# Fitting a nanobody to a helical patch on a YCII-related protein

An aspartate and an arginine lay close together on this helical site, with a proline and a valine just beyond them. A binder therefore had to accommodate opposite charges and a nonpolar surface within a short stretch. The target was a YCII-related domain-containing protein from Actinomycetes, and the sequence may represent one domain of it.

Target sequence: MPTFAVTYSYSDDTAAGRDQHRPRHVEFLQSQFDGGRLVKSGPFGPDEAPGALLLITGESKADVEALMDQDPFFQNDRVEERSIRQWNIFFGANEK

Starting nanobody: EVQLVESGGGLVQAGGSLRLSCVASGIDISNNYMAWYRQPPGNERDWVATIWYRSTYYADSVKGRFTVSRDNAKNTLYLQMNSLEPEDTATYYCWDLKGTIWGQGTLVTVSS

Predicted starting complex, target first:
Amino acid sequence: MPTFAVTYSYSDDTAAGRDQHRPRHVEFLQSQFDGGRLVKSGPFGPDEAPGALLLITGESKADVEALMDQDPFFQNDRVEERSIRQWNIFFGANEK
Amino acid sequence: EVQLVESGGGLVQAGGSLRLSCVASGIDISNNYMAWYRQPPGNERDWVATIWYRSTYYADSVKGRFTVSRDNAKNTLYLQMNSLEPEDTATYYCWDLKGTIWGQGTLVTVSS
């Protein structure tokens, strides 16, 4: 099953809303990790523009879009920009 | 095995102060994303304050009155609450992102 790189970009305007929804967001991510759809995720480092990377498995970009539309951060308009691109693992394919 | 235990709640008159503590065990809270939430009676849980690395963030309703801090040596998160108002009445919970867990809560009641 293909892997997709999902990136979130955040702004300062969305920070408080993210804190309000973060426990539900983490519950969503935990569920997808346990179900095998989320491979890895994490926020970018403190010296980067605020955002996150999520590695999601799916049949197609549309499938991943539908899944990620359920993320409480996205549903509550706490993500300024989201991108979804198929990511072909060259090194580390046997590590999860 | 990972636990968060809140304490320090109680009954206080409007204008008073309380300090809440959240002692963590089974997890090191250093540099972790940790936050305080509160649940007023009959309402949903609302975000109050966050500490992450050296940064702190506050909900508009508590800004200037509440201070979140952390003692890494004691593995403890604090919430200093000043100028308390009846609207601050709630059960206060700490939450840790790394452990993905809630504490059991400590009740704060602010009388007018």
């Amino acid at each position: 099953m293909p892997t997709f790189a999902v990136t979130y970009s955040y702004s300062d305007d969305t920070a408080a809303g993210r804190d309000q929804h973060r426990p539900r967001h983490v519950e969503f991510l935990q569920s997808q990790f346990d179900g095998g759809r989320l491979v890895k995720s994490g926020p970018f480092g403190p010296d980067e523009a605020p955002g996150a990377l999520l590695l999601i498995t799916g049949e197609s970009k549309a499938d991943v879009e539908a899944l990620m539309d359920q993320d409480p951060f996205f549903q509550n308009d706490r993500v300024e920009e989201r991108s979804i691109r198929q990511w072909n693992i060259f090194f580390g394919a046997n590590e999860k | 095995e990972v636990q968060l235990v809140e304490s320090g709640g109680g009954l206080v008159q409007a204008g008073g102060s309380l300090r809440l503590s959240c002692v963590a065990s089974g997890i090191d809270i250093s540099n972790n994303y940790m936050a305080w939430y509160r649940q007023p009676p009959g309402n949903e849980r609302d975000w109050v304050a966050t500490i992450w690395y050296r940064s702190t963030y506050y909900a508009d309703s508590v800004k200037g009155r509440f201070t979140v801090s952390r003692d890494n040596a004691k593995n403890t998160l604090y919430l200093q609450m000043n100028s308390l108002e009846p609207e601050d009445t709630a059960t206060y919970y700490c939450w840790d992102l790394k452990g993905t867990i809630w504490g059991q809560g400590t009740l704060v009641t602010v009388s007018s």

All structures and binding changes described here were computed, with none measured in the lab. Residues are numbered sequentially along each chain, without an antibody numbering scheme.

In the starting model, binder Y33, Y37, R45 and W47 met the target between A16 and P23. Binder W95, L97, T100 and W102 together covered target R22, P23 and V26.

## The charged pair and the neighboring valine

The first candidate carried Y33R in the binder's CDR1 loop. The tyrosine had hydrogen-bonded to target D19 and R22 while resting against R22. Our calculations indicated that Y33R disfavored complex formation, and the starting design was retained.

The new arginine formed a salt bridge with D19 but also brought a positive charge near R22. Tyrosine probably suited the pair better because its neutral hydroxyl can both donate and accept hydrogen bonds.

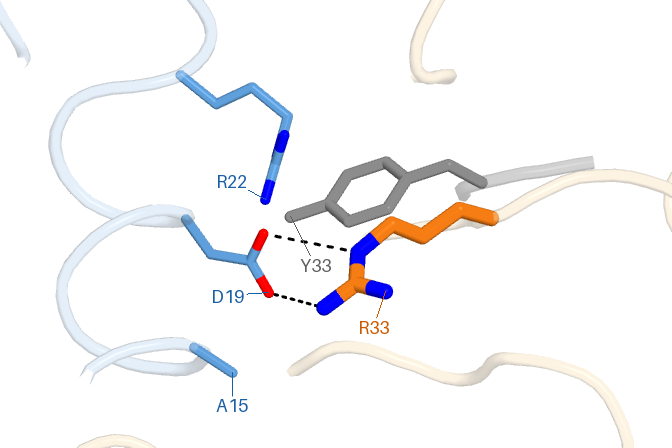
Y33R is shown with target A15, D19 and R22, with the old side chain in gray, the new one in orange and target residues in blue. The close-ups each come from a single predicted structure, whose polar contacts are dashed; the text counts only contacts that most of the models share.

Next came T100I in CDR3, where the threonine had lain against target V26. This replacement was evaluated for its effect on binding, and the prediction was favorable, making it the best design so far. Isoleucine kept the V26 contact and also reached target Q30. Its larger, nonpolar side chain likely covered this part of the helix more fully.

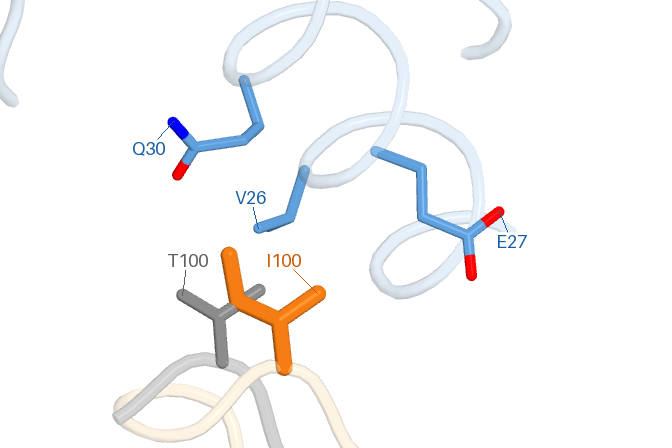
T100I is shown with target V26, E27 and Q30.

Y57R+L97M was built on that design. Binder Y57, in CDR2, had made no stable contact, while L97, in CDR3, had touched target V26. After these replacements, the binder was predicted to hold the target more tightly than the best design so far, and both were carried forward.

R57 lay against target A15 and formed a salt bridge with D19, although it also sat near the positive R22. M97 spanned target R22, V26 and P43, and binder W52 gained contacts with target P43, G45 and P46. The charge pairing, methionine's flexible reach or both could have contributed.

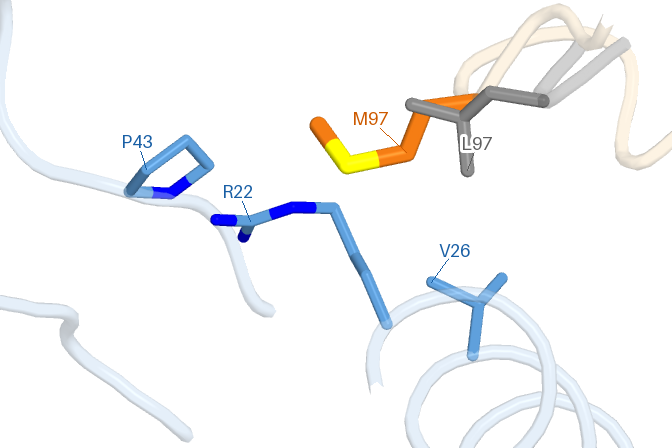
L97M is shown with target R22, V26 and P43.

Y33S+M97L changed the tyrosine that bonded to target D19 and R22, along with the methionine that touched R22, V26 and P43. In predicted binding against the best design so far, the advantage went to the existing design. Serine made no lasting contact, and leucine only grazed V26. Reduced coverage of R22 was a plausible cause, though the cost could not be divided between the replacements.

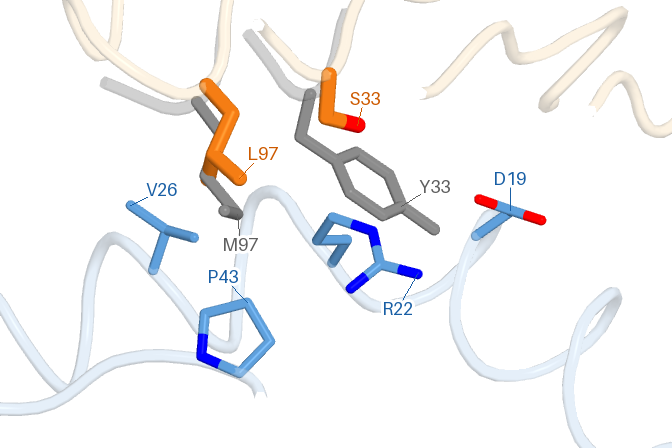
Y33S+M97L is shown with target D19, R22, V26 and P43.

## The loops around the rim

G99A added a methyl group at a CDR3 position with no stable target contact. On a quick computational pass, it seemed neutral for binding and was not adopted. The alanine did not engage the target either, which fitted the result.

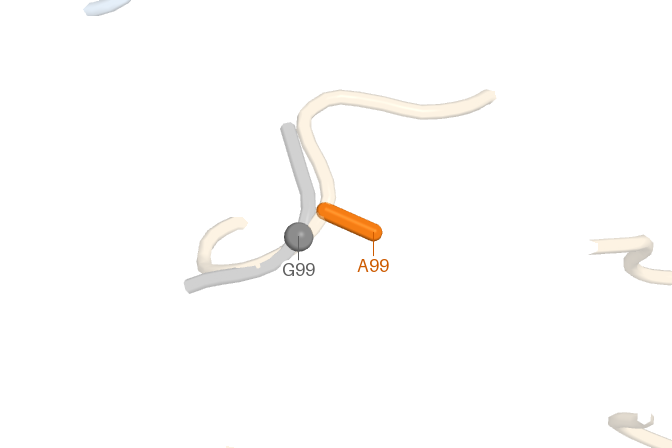
G99A is shown with no target residue near enough to be drawn.

W52D put a small acidic residue in place of the CDR2 tryptophan that rested on target P43, G45 and P46. In modelled binding, the variant was essentially unchanged, so the best design so far stood. Aspartate made no persistent contact, and binder R57 lost its touch on target A15. The tryptophan's packing apparently added little overall, a reminder that a visible contact need not be a valuable one.

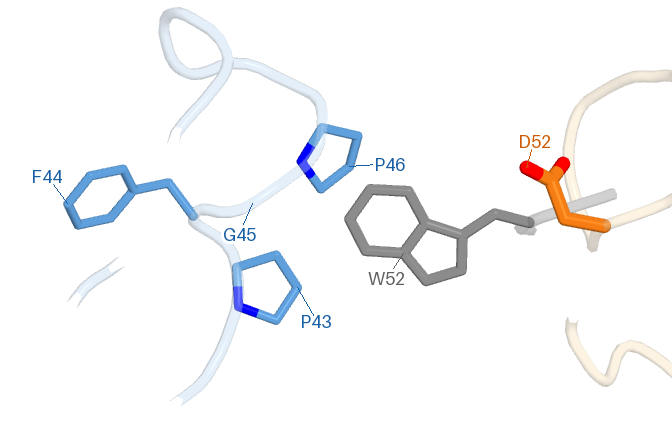
W52D is shown with target P43, F44, G45 and P46.

D28T removed a negative charge from a CDR1 position that had no regular contact with the target. Our calculations indicated that it was neutral toward complex formation, and it was set aside. Threonine likewise found no partner, suggesting that this position lay outside the working interface.

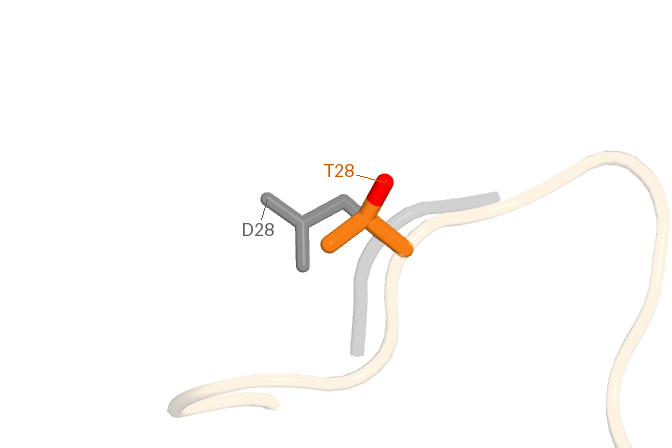
D28T is shown with no target residue within drawing range.

The next candidate was T50V+Y53F+I100Y. In CDR2, T50 had hydrogen-bonded to target D19 and Y53 had touched target P46, while I100 had covered target V26 and Q30. The combination was evaluated for binding, and the computed verdict was strongly unfavorable, so it was dropped.

Valine, lacking a hydroxyl, only brushed D19. F53 still met P46, but binder W52 lost its contacts with G45 and P46. Y100 kept V26 and touched target E27 instead of Q30. The altered chemistry beside D19 or the bulky ring at position 100 might have been responsible, but neither was tested alone.

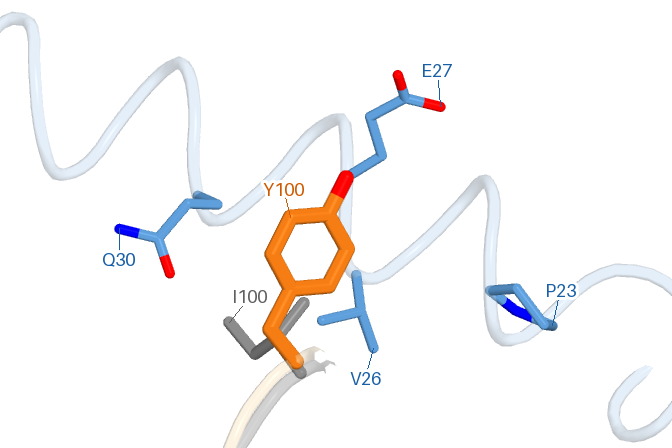
I100Y is shown with target P23, V26, E27 and Q30.

W52D+Y53G+G99A revisited the rim. Binder W52 had rested on target P43, G45 and P46, Y53 had met P46, and G99 had lacked a stable partner. With these replacements, the binder was expected to grip the target more tightly than the best design so far, and all three were kept.

None of the new residues made a steady contact. Binder T50 also lost its hydrogen bond to D19, and R57 its contact with A15, so the contacts did not explain the gain. W52D and G99A had each been neutral alone, which pointed to Y53G or to an effect of the combination.

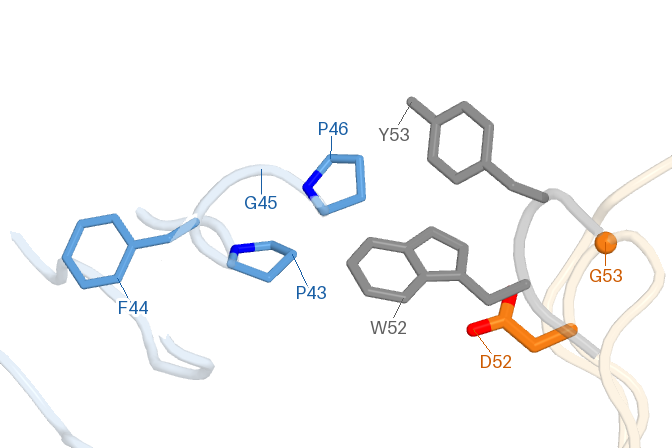
W52D+Y53G is shown with target P43, F44, G45 and P46.

## The helix face around the proline

W95I replaced the CDR3 tryptophan that lay across target R22, P23 and V26. Set against the best design so far, the variant was at a large disadvantage in predicted binding and was discarded.

Isoleucine made no stable contact, binder M97 lost V26, and the backbone hydrogen bond from binder R45 to target Q20 disappeared. A new salt bridge from binder E44 to target R24 and renewed bonding from T50 to D19 did not compensate. The broad indole ring seemed to provide a fit that a smaller hydrophobic group could not.

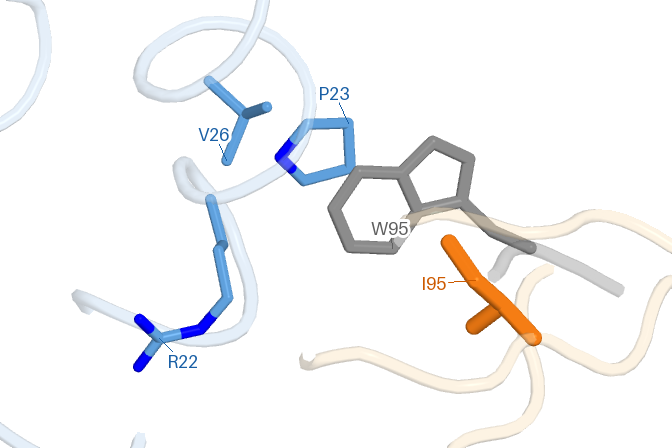
W95I is shown with target R22, P23 and V26.

In T50K+R57N+W95D, the old threonine had grazed target D19, the arginine had paired with it, and the tryptophan had covered R22, P23 and V26. At first computational look, the combination seemed to hurt binding severely, and it was not kept. The binder could not be placed reliably, so no new contacts could be read. Losing the tryptophan was a plausible contributor, given W95I.

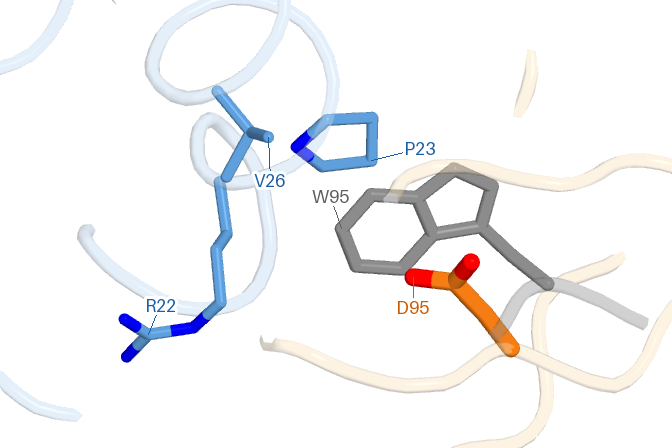
W95D is shown with target R22, P23 and V26.

## The side chains surrounding target D19 and R22

Y33R+R57Y+I100V swapped the tyrosine and arginine that both engaged target D19, and shortened the isoleucine on V26 and Q30. In terms of predicted binding, the variant was greatly impaired and went no further.

R33 touched target A15 and formed a salt bridge with D19, Y57 had no stable partner, and V100 met target P43. The whole binder shifted, gaining some contacts but losing the backbone hydrogen bonds from its R45 and W47 to target Q20. A salt bridge to D19 was apparently not enough to preserve the original fit.

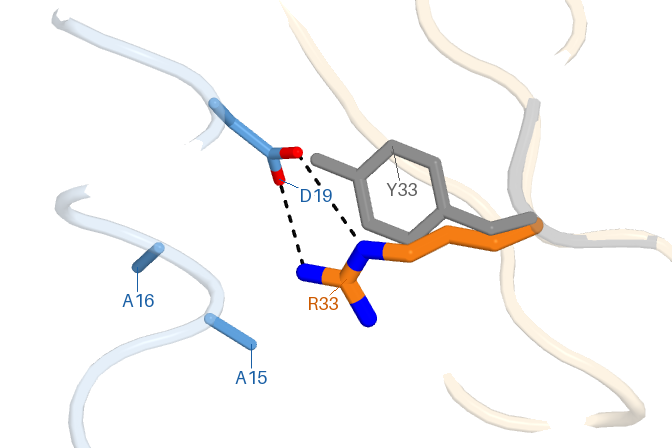
Y33R is shown with target A15, A16 and D19, with the old binder laid onto the new pose.

Y33H+R57Y+M97V altered the tyrosine bonded to target D19 and R22, the arginine paired with D19, and the methionine on R22 and V26. Our calculations indicated that this set disfavored complex formation, so it was rejected.

Histidine reproduced the tyrosine's contacts, while Y57 touched A15 and hydrogen-bonded to D19. Valine scarcely reached R22 and V26. The missing salt bridge and thinner packing were both possible causes.

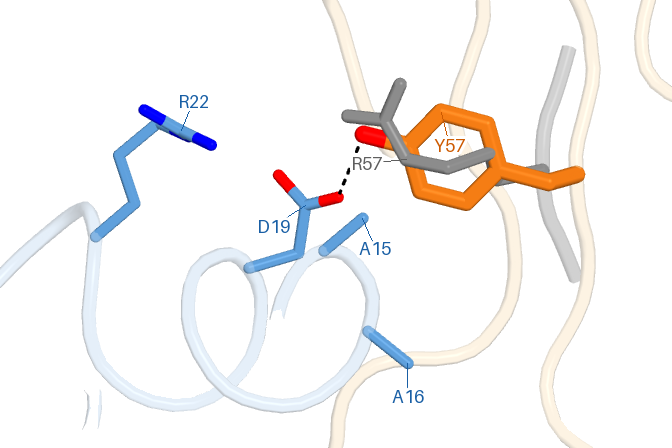
R57Y is shown with target A15, A16, D19 and R22.

Y33K+R57K put lysines in place of the tyrosine that bridged target D19 and R22 and the arginine that paired with D19. The pair was evaluated for binding, and the prediction was strongly unfavorable, leaving the best design so far in place.

K57 preserved the salt bridge, but K33 lost the hydrogen bonds and placed a positive charge near R22. Binder M97 also came off R22. As with Y33R, a cation at position 33 appeared to be a poor substitute for tyrosine.

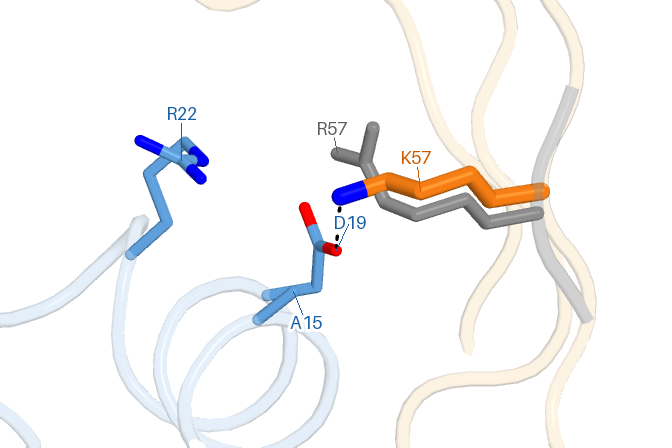
R57K is shown with target A15, D19 and R22.

M97E introduced a negative charge where methionine had lain against target R22 and V26. Afterward, the binder was predicted to hold on about as tightly as the best design so far, and methionine stayed. Glutamate formed a salt bridge with R22 while still touching V26, and binder T50 regained its hydrogen bond to D19. The cost of taking a charge out of water may have offset the new attraction.

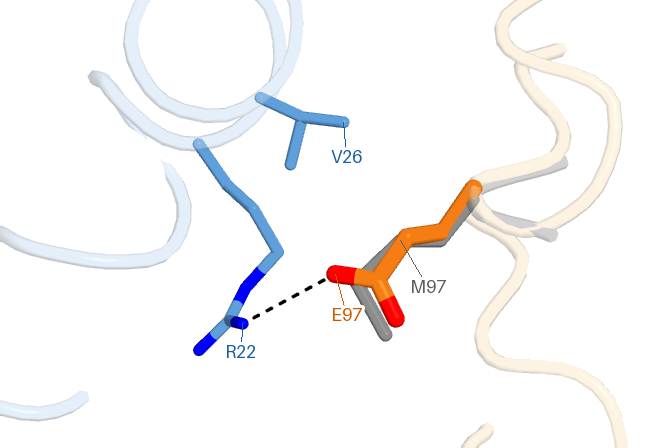
M97E is shown with target R22 and V26.

Y33F+W95N removed the hydroxyl from the tyrosine bonded to target D19 and R22, and replaced the ring covering R22, P23 and V26. In the computed binding comparison, the best design so far came out well ahead.

Neither new residue kept a stable contact. Binder R45 lost its bond to Q20 and M97 lost V26, despite added contacts from T50 and R57. The same losses had followed W95I, so the missing hydroxyl's share remained uncertain.

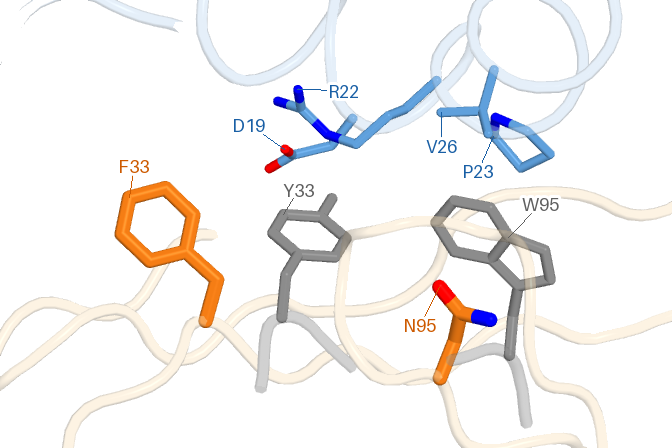
Y33F+W95N is shown with target D19, R22, P23 and V26.

## The interface as a whole

The best design overall carried W52D+Y53G+Y57R+L97M+G99A+T100I. Its predicted binding was far better than that of the starting nanobody, and its interface was modelled with confidence.

Final sequence: EVQLVESGGGLVQAGGSLRLSCVASGIDISNNYMAWYRQPPGNERDWVATIDGRSTRYADSVKGRFTVSRDNAKNTLYLQMNSLEPEDTATYYCWDMKAIIWGQGTLVTVSS

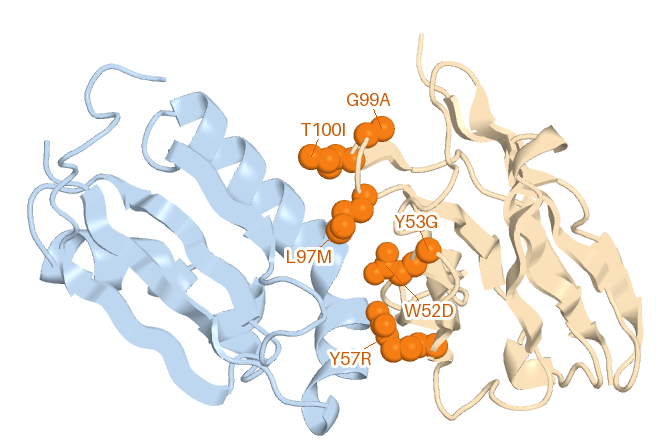
The final complex is shown with the target in pale blue, the binder in pale orange and the side chains that differ from the start as orange spheres.

The predictions favored a binder with tryptophan at 95 across target R22, P23 and V26, and tyrosine at 33 between D19 and R22. Framework residues Y37, R45, W47 and W102 completed that surface but were never varied. Isoleucine at 100 suited target V26 and Q30. Arginine at 57, facing D19, was favored together with methionine at 97, where glutamate also reached R22 and V26 and did about as well.

At the rim, small residues at 52, 53 and 99 were favored as a set, and aromatic packing near target P46 appeared dispensable. The predictions argued against shrinking W95, placing a positive charge at 33, or giving up a well-fitted aromatic contact on the helix merely to gain a salt bridge.